Researcher: The target is nucleoid-associated protein H7338_01405, from the Terrabacteria group, possibly just one domain of it. The site is mostly helical, with a neighbouring stretch of strand and a glycine-rich loop. The binder is an antibody Fv, numbered sequentially along each chain.

Target sequence: MRNLGGGMGDMGKIMKQAQQMQAKLLEAQNELASVEVQGTSGGGLVKITVTGKHEVKSVTIAKEAVDPEDVETLEDLVLAACRDAISKANAVAQGKMNDATGGMPIPGMDKMF

Starting heavy and light chains: VH: DVQLQESGPSLVKPSQTLSLTCSVTGDSDSNSYRSWIRKFPGNRLEYMGYVLKTGFPFYNPSLKSRISITRDTSKNQYYLDLNSVTTEDTATYYCANDTLDYWGQGTLVTVSA VL: DIVLTQSPATLSVTPGNSVSLSCRASQSIIYLLHWYQQKSHESPRLLIKYARQLESGIPSRFSGSGSGTDFTLSINSVETEDFGMYFCQQSFDALLTFGGGTKLEIK

Backbone model:
Amino acid sequence: MRNLGGGMGDMGKIMKQAQQMQAKLLEAQNELASVEVQGTSGGGLVKITVTGKHEVKSVTIAKEAVDPEDVETLEDLVLAACRDAISKANAVAQGKMNDATGGMPIPGMDKMF
Amino acid sequence: DVQLQESGPSLVKPSQTLSLTCSVTGDSDSNSYRSWIRKFPGNRLEYMGYVLKTGFPFYNPSLKSRISITRDTSKNQYYLDLNSVTTEDTATYYCANDTLDYWGQGTLVTVSA
Amino acid sequence: DIVLTQSPATLSVTPGNSVSLSCRASQSIIYLLHWYQQKSHESPRLLIKYARQLESGIPSRFSGSGSGTDFTLSINSVETEDFGMYFCQQSFDALLTFGGGTKLEIK
Repeated sequence: MRNLGGGMGDMGKIMKQAQQMQAKLLEAQNELASVEVQGTSGGGLVKITVTGKHEVKSVTIAKEAVDPEDVETLEDLVLAACRDAISKANAVAQGKMNDATGGMPIPGMDKMF
Repeated sequence: DVQLQESGPSLVKPSQTLSLTCSVTGDSDSNSYRSWIRKFPGNRLEYMGYVLKTGFPFYNPSLKSRISITRDTSKNQYYLDLNSVTTEDTATYYCANDTLDYWGQGTLVTVSA
Repeated sequence: DIVLTQSPATLSVTPGNSVSLSCRASQSIIYLLHWYQQKSHESPRLLIKYARQLESGIPSRFSGSGSGTDFTLSINSVETEDFGMYFCQQSFDALLTFGGGTKLEIK
């Protein structure tokens, strides 16, 4: 007995693999919205919490970082903490998406996050 | 590309101050801060601290009472002062950028009577 | 402080063979683990950033894996220029810390 539906079975397998990939990507994206990372500067004098989707959740500034006569240093601390937070968020996003795809590159992935 | 180079004495007596200079050349991120790291005999690496472009420092708490990191933006130089040294401060000292992807060549400082 | 424990302390290998180096963190550092190579009389050289990202100019025989507390640096088909010290470093905490290192040496 010959199986004459082989082409149909191959299409069904491709569709199932595509659906599984889509589900893994959606799950990874939902996880990124709830994953939090913290950027810091000055040994923790400024702390900025962001999600894996780059949503800023909180900013904490220690009083020791604040000098009304030297606002430039506070700006520098905040910038350093922001850069640290975004770098960490990007690293987590790339790691989680890489895990979800089994290491398969997806064009534009870095720009999604 | 950023290039960093350490300079200073290779021999320091106990109880004196160890003083090093890091000279920076090449294209650099003006918002990048500069770090000092040391490597002890036996291959242990220790992050010592950094200085922001405005001169605000962060220090490893284990060194806080003895360390000073400063900068001179007009000379593109950064300085390490470590007070009251002992033979346990014998190490190779490195300067590096904030993400530790550019390191100086390192300079061995021996603390000996 | 976040403690990074590297194992083995020394790894002897014949060129052409593949090896894996371990780094374990005392708490989860998610993906915020970096790998460095240091040859005799040279400065540390960044190989892998954020657990898995190969630094520009580093041969593709190097790769990183892991997340959370357990991380691995793999070298596929070790070459003679690969012998030296390997360090892991975390950037999760404000105070950066390094592992104790693994010495990769010729068998």

Modeller: All the structures and binding outcomes here are computational estimates, and none has been measured.

Researcher: Does L to H at heavy position 52 compromise recognition of the target?

Modeller: Yes, predicted recognition is badly compromised. L52, in CDR-H2, rests against target D76 and L77. Histidine yields no reliable pose, so I can only infer that a polar ring replaces this greasy contact poorly.

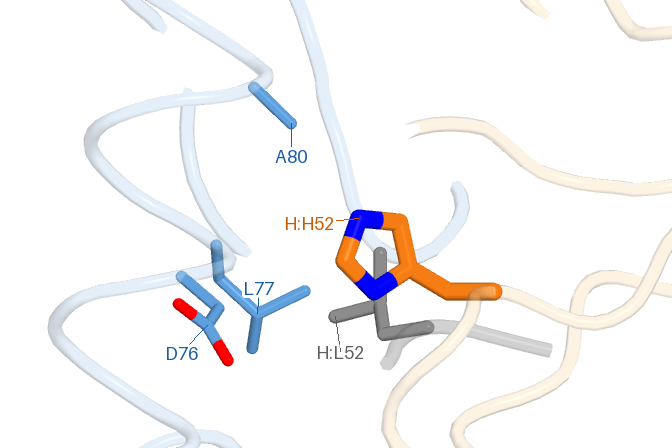
Heavy L to H at position 52 beside target D76, L77 and A80, with the old side chain gray, the new one orange and target residues blue. These views use one predicted model apiece and draw its polar contacts as dashes; the text goes by what most predictions agree on, which may be fewer bonds.

Researcher: Does T to I at heavy position 54 tend to improve or spoil binding?

Modeller: It is predicted to spoil it severely. This CDR-H2 threonine touches target E72, T73 and D76, hydrogen bonding to D76 through both side chain and backbone. Isoleucine has no dependable placement, plausibly because it brings bulk and no hydroxyl to an acidic patch.

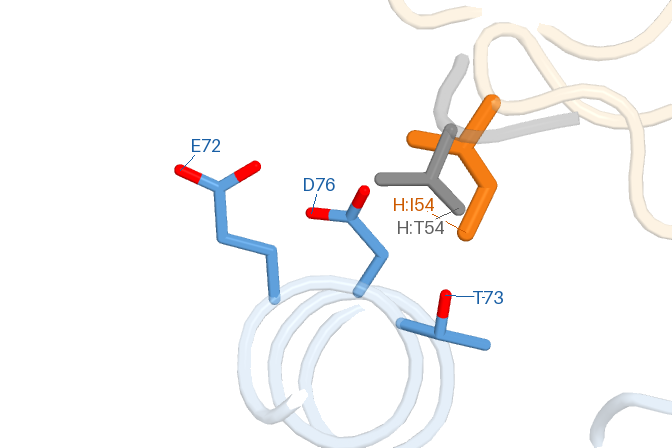
Heavy T to I at position 54, with target E72, T73 and D76.

Researcher: I'm thinking about Y to R at light position 31. Worth it?

Modeller: Probably not; binding is predicted to fall sharply. Y31, in CDR-L1, lies against target V92 and G95 and hydrogen bonds to D99. Arginine could in principle pair with D99, but no convincing pose emerges. The flat ring may be what this helix surface needs.

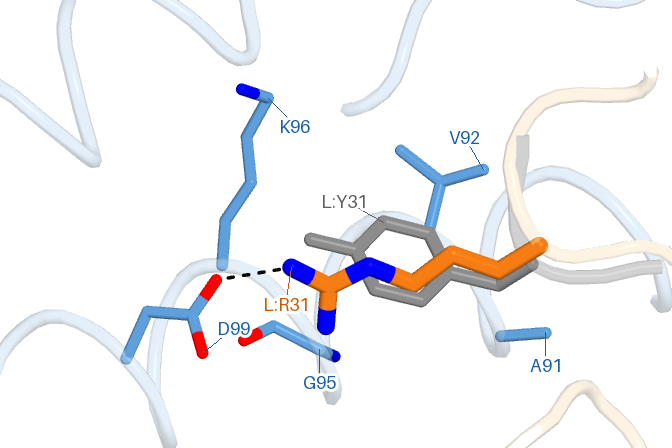
Light Y to R at position 31, with target A91, V92, G95, K96 and D99.

Researcher: Does T to S at heavy position 54 cost us anything?

Modeller: No, it gains predicted binding and becomes the parent sequence. Serine keeps both hydrogen bonds to target D76, although contact with E72 and T73 lapses and heavy F58 leaves target G42. Dropping the methyl may let the hydroxyl settle more comfortably.

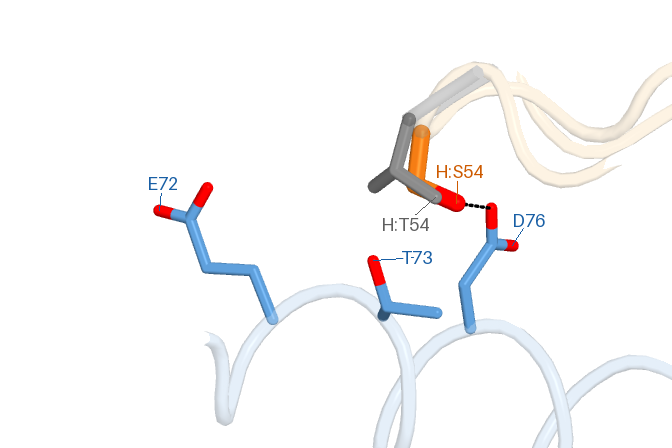
Heavy T to S at position 54, with target E72, T73 and D76.

Researcher: Is S to N at heavy position 54 expected to enhance or reduce affinity?

Modeller: It is expected to reduce it greatly. Serine's bonds to target D76 give way to a complex that cannot be placed with confidence. Asparagine can donate hydrogen bonds too, so the short reach of a hydroxyl probably matters.

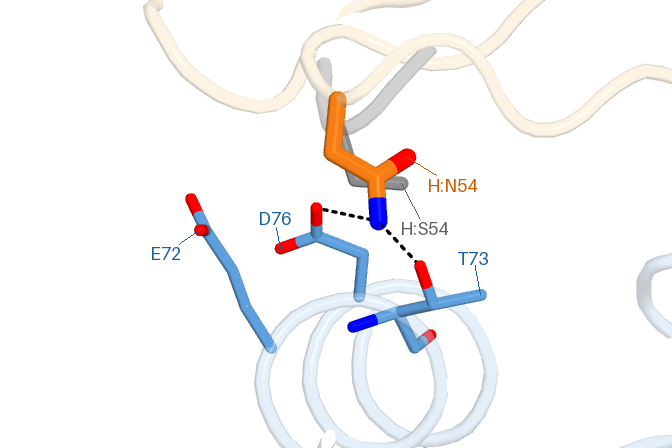
Heavy S to N at position 54, with target E72, T73 and D76.

Researcher: Is Y to L at heavy position 50 worth synthesizing for tighter binding?

Modeller: No, it is predicted to bind far worse. This CDR-H2 tyrosine hydrogen bonds to the backbone of target G42, while leucine makes no lasting contact. Heavy S54 picks up target T73 and light Y50 picks up S87, but heavy D29 loses its salt bridge to R83, and heavy N31 and L52 lose L79 and D76 respectively. The tyrosine may hold the whole heavy chain in register.

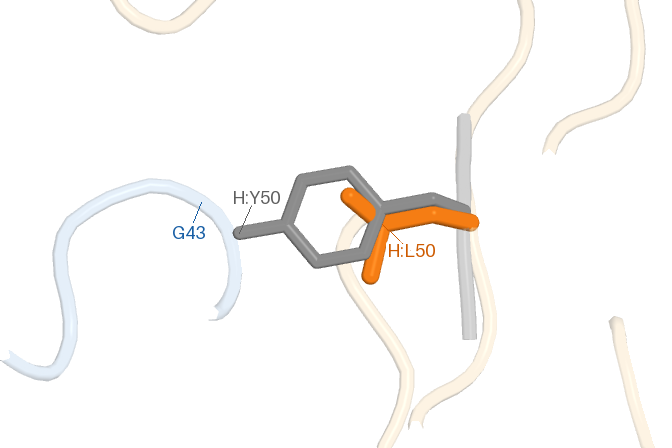
Heavy Y to L at position 50 near target G43, with the old binder overlaid on the new pose.

Researcher: Does L to W at light position 32 compromise recognition?

Modeller: Yes, heavily, in the prediction. L32, in CDR-L1, leans on target K88. Tryptophan reaches V92 as well, and heavy S54 gains a hydrogen bond to T73. However, light I30 loses V92, and the backbone bonds from light F92 to K88 and heavy K53 to D76 disappear. The big ring seems to displace its neighbours.

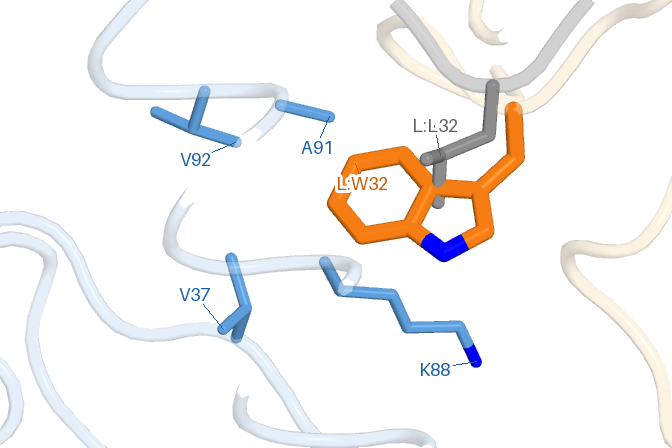
Light L to W at position 32, with target V37, K88, A91 and V92.

Researcher: Would S to F at heavy position 54 improve binding or spoil it?

Modeller: The prediction has it spoiling binding badly. Phenylalanine touches target E72 and D76 and keeps the backbone bond, but serine's side-chain bond to D76 is gone. Heavy K53 also stops packing against D76, while heavy F56 reaches G42. The new packing apparently cannot replace the hydroxyl.

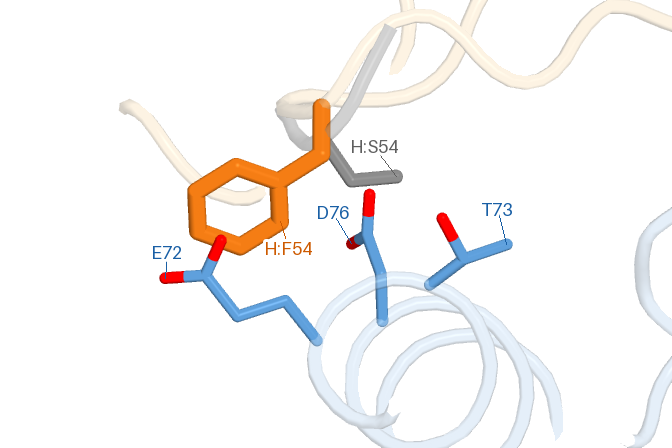
Heavy S to F at position 54, with target E72, T73 and D76.

Researcher: How about R to H at light position 52? Worth it?

Modeller: Probably, yes. A gain in binding is predicted, and this becomes the parent sequence. The CDR-L2 arginine forms a salt bridge with target D99, whereas histidine settles against Q94 and N98. Light Y31 now also packs against D99, and heavy S54 against T73. The shorter side chain may leave the tyrosine more room.

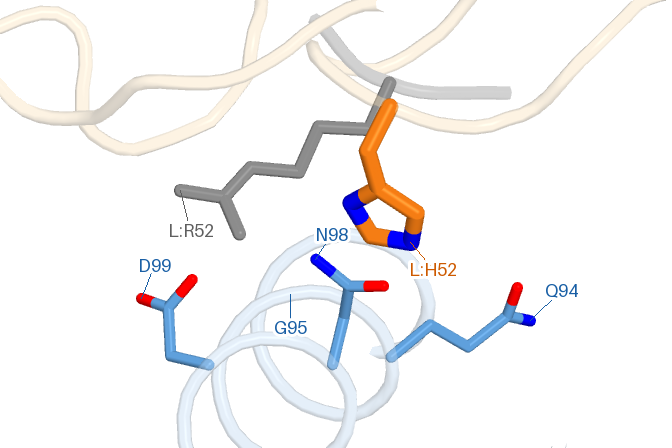
Light R to H at position 52, with target Q94, G95, N98 and D99.

Researcher: Does L to H at light position 32 cost us any binding?

Modeller: Yes, predicted binding drops. Histidine keeps leucine's contact with target K88 and adds a hydrogen bond to its backbone, yet light I30 loses V92 and heavy S54 loses T73. As with tryptophan, a ring here appears to disturb nearby packing.

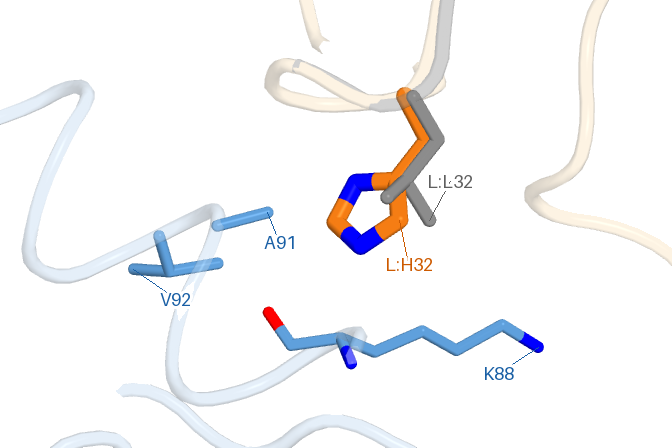
Light L to H at position 32, with target K88, A91 and V92.

Researcher: Is F to E at light position 92 expected to be affinity-enhancing or affinity-reducing?

Modeller: Neither is expected, so the parent sequence stays. This CDR-L3 residue bonds to target K88 through its backbone, which glutamate does equally well. No salt bridge to the lysine appears.

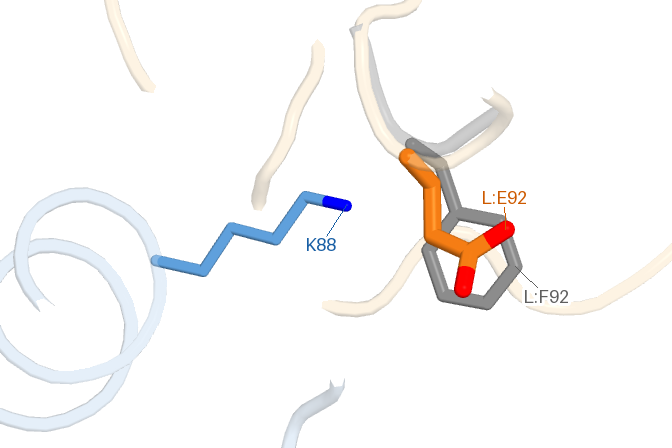
Light F to E at position 92, with target K88.

Researcher: Is Y to D at light position 31 worth making if I want tighter binding?

Modeller: No, its modelled binding is much weaker. Tyrosine now covers target V92, G95, K96 and D99 and hydrogen bonds to D99. Aspartate only grazes A91, V92 and G95, though heavy F58 regains G42. With both charges faring poorly here, the ring and its hydroxyl look important.

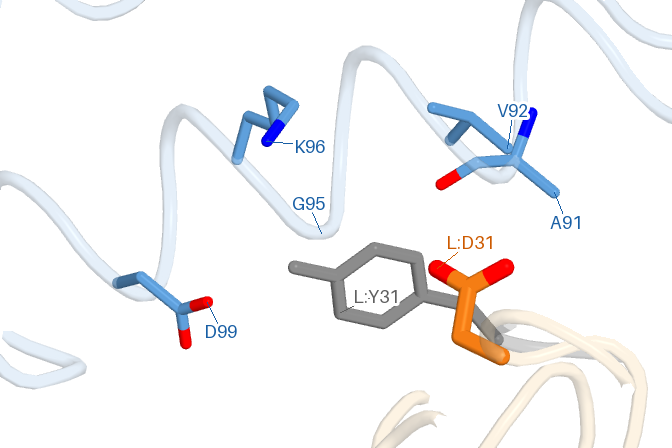
Light Y to D at position 31, with target A91, V92, G95, K96 and D99.

Researcher: Does N to Y at heavy position 31 compromise recognition?

Modeller: No, predicted recognition is essentially unaffected, and the mutation is not kept. This CDR-H1 position trades contact with target L79 for a backbone bond to R83. Heavy S32 gains contact with A80 and a hydrogen bond to R83, while heavy D29 swaps its R83 salt bridge for a backbone bond. The changes seem to cancel.

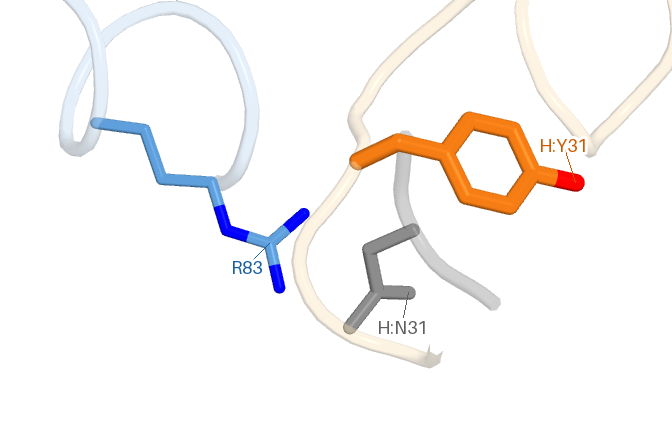
Heavy N to Y at position 31 near target R83, with the old binder overlaid on the new pose.

Researcher: Could you tell me whether Y to A at light position 50 improves or spoils binding?

Modeller: It seems to do neither in the prediction, so we keep tyrosine. In CDR-L2, Y50 hydrogen bonds to target S87 and touches A91. Alanine retains only the A91 contact, suggesting that the S87 bond contributes little.

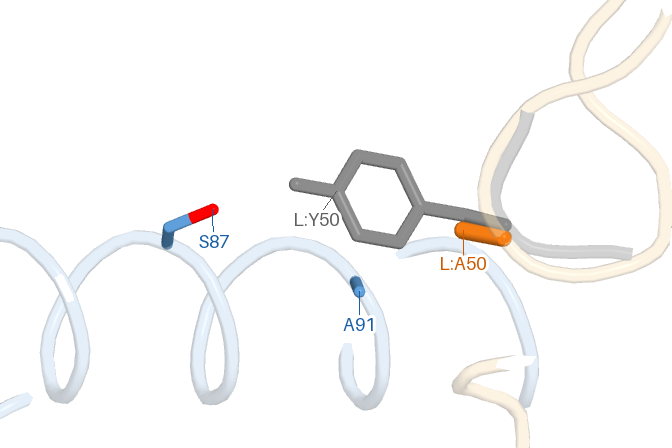
Light Y to A at position 50, with target S87 and A91.

Researcher: And Y to L at light position 50, is that worth it?

Modeller: Probably not; binding is predicted to fall. Leucine also keeps target A91 and loses S87, but in addition light H52 loses Q94 and light A94 loses G43. Since alanine is tolerated, the branched shape is a likelier cause than the missing hydrogen bond.

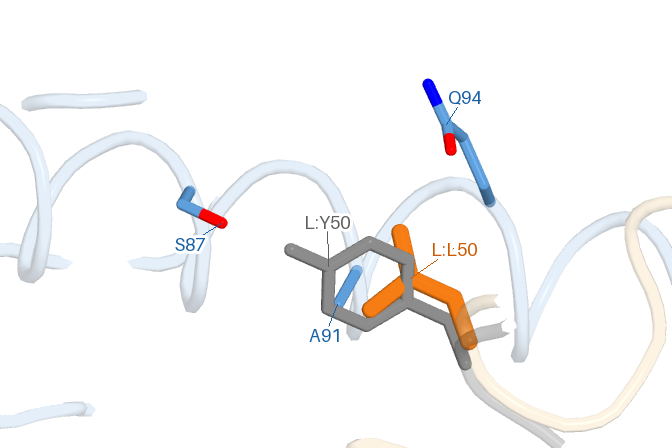
Light Y to L at position 50, with target S87, A91 and Q94.

Researcher: Does L to I at light position 32 cost us anything?

Modeller: No, predicted binding holds, and the parent sequence stands. Isoleucine rests on target K88 as leucine does, although light Y50 loses its bond to S87. A similarly sized aliphatic side chain apparently serves equally well.

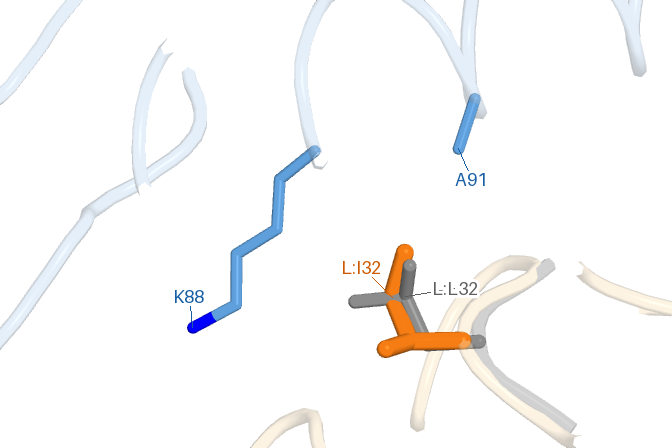
Light L to I at position 32, with target K88 and A91.

Researcher: Which design is best overall?

Modeller: The one combining T to S at heavy position 54 with R to H at light position 52. It is predicted to bind far better than the starting design, with a confidently modelled interface.

Final sequences: VH: DVQLQESGPSLVKPSQTLSLTCSVTGDSDSNSYRSWIRKFPGNRLEYMGYVLKSGFPFYNPSLKSRISITRDTSKNQYYLDLNSVTTEDTATYYCANDTLDYWGQGTLVTVSA VL: DIVLTQSPATLSVTPGNSVSLSCRASQSIIYLLHWYQQKSHESPRLLIKYAHQLESGIPSRFSGSGSGTDFTLSINSVETEDFGMYFCQQSFDALLTFGGGTKLEIK

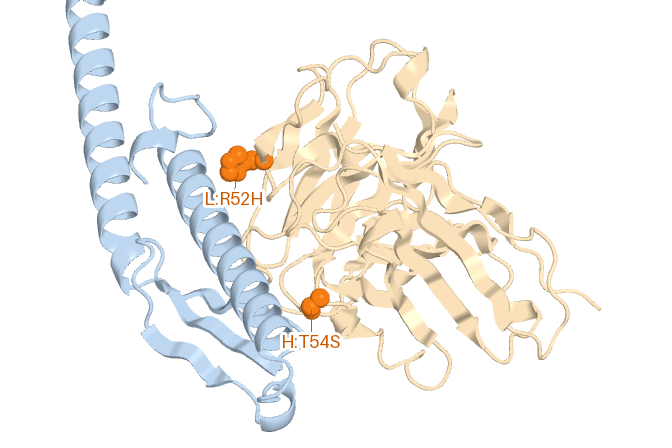
The whole final complex, with the target pale blue, the binder pale orange and side chains that differ from the start as orange spheres.

Researcher: So what does this target want from a binder?

Modeller: On the heavy chain, the predictions favor a small hydroxyl at 54, preferably serine, for target D76, leucine at 52 against D76 and L77, and tyrosine at 50 reaching the G42 backbone. On the light chain, they favor tyrosine at 31 along the helix from V92 to D99, leucine or isoleucine at 32 against K88, and histidine over arginine at 52, beside Q94 and N98. Heavy 31 and light 92 each tolerate the one replacement tried, and light 50 accepts alanine.

The predictions argue against larger side chains at heavy 54, histidine at heavy 52, charges at light 31, rings at light 32, and leucine at position 50 of either chain. An extra hydrogen bond or contact is not expected to help if it unsettles the packing around it.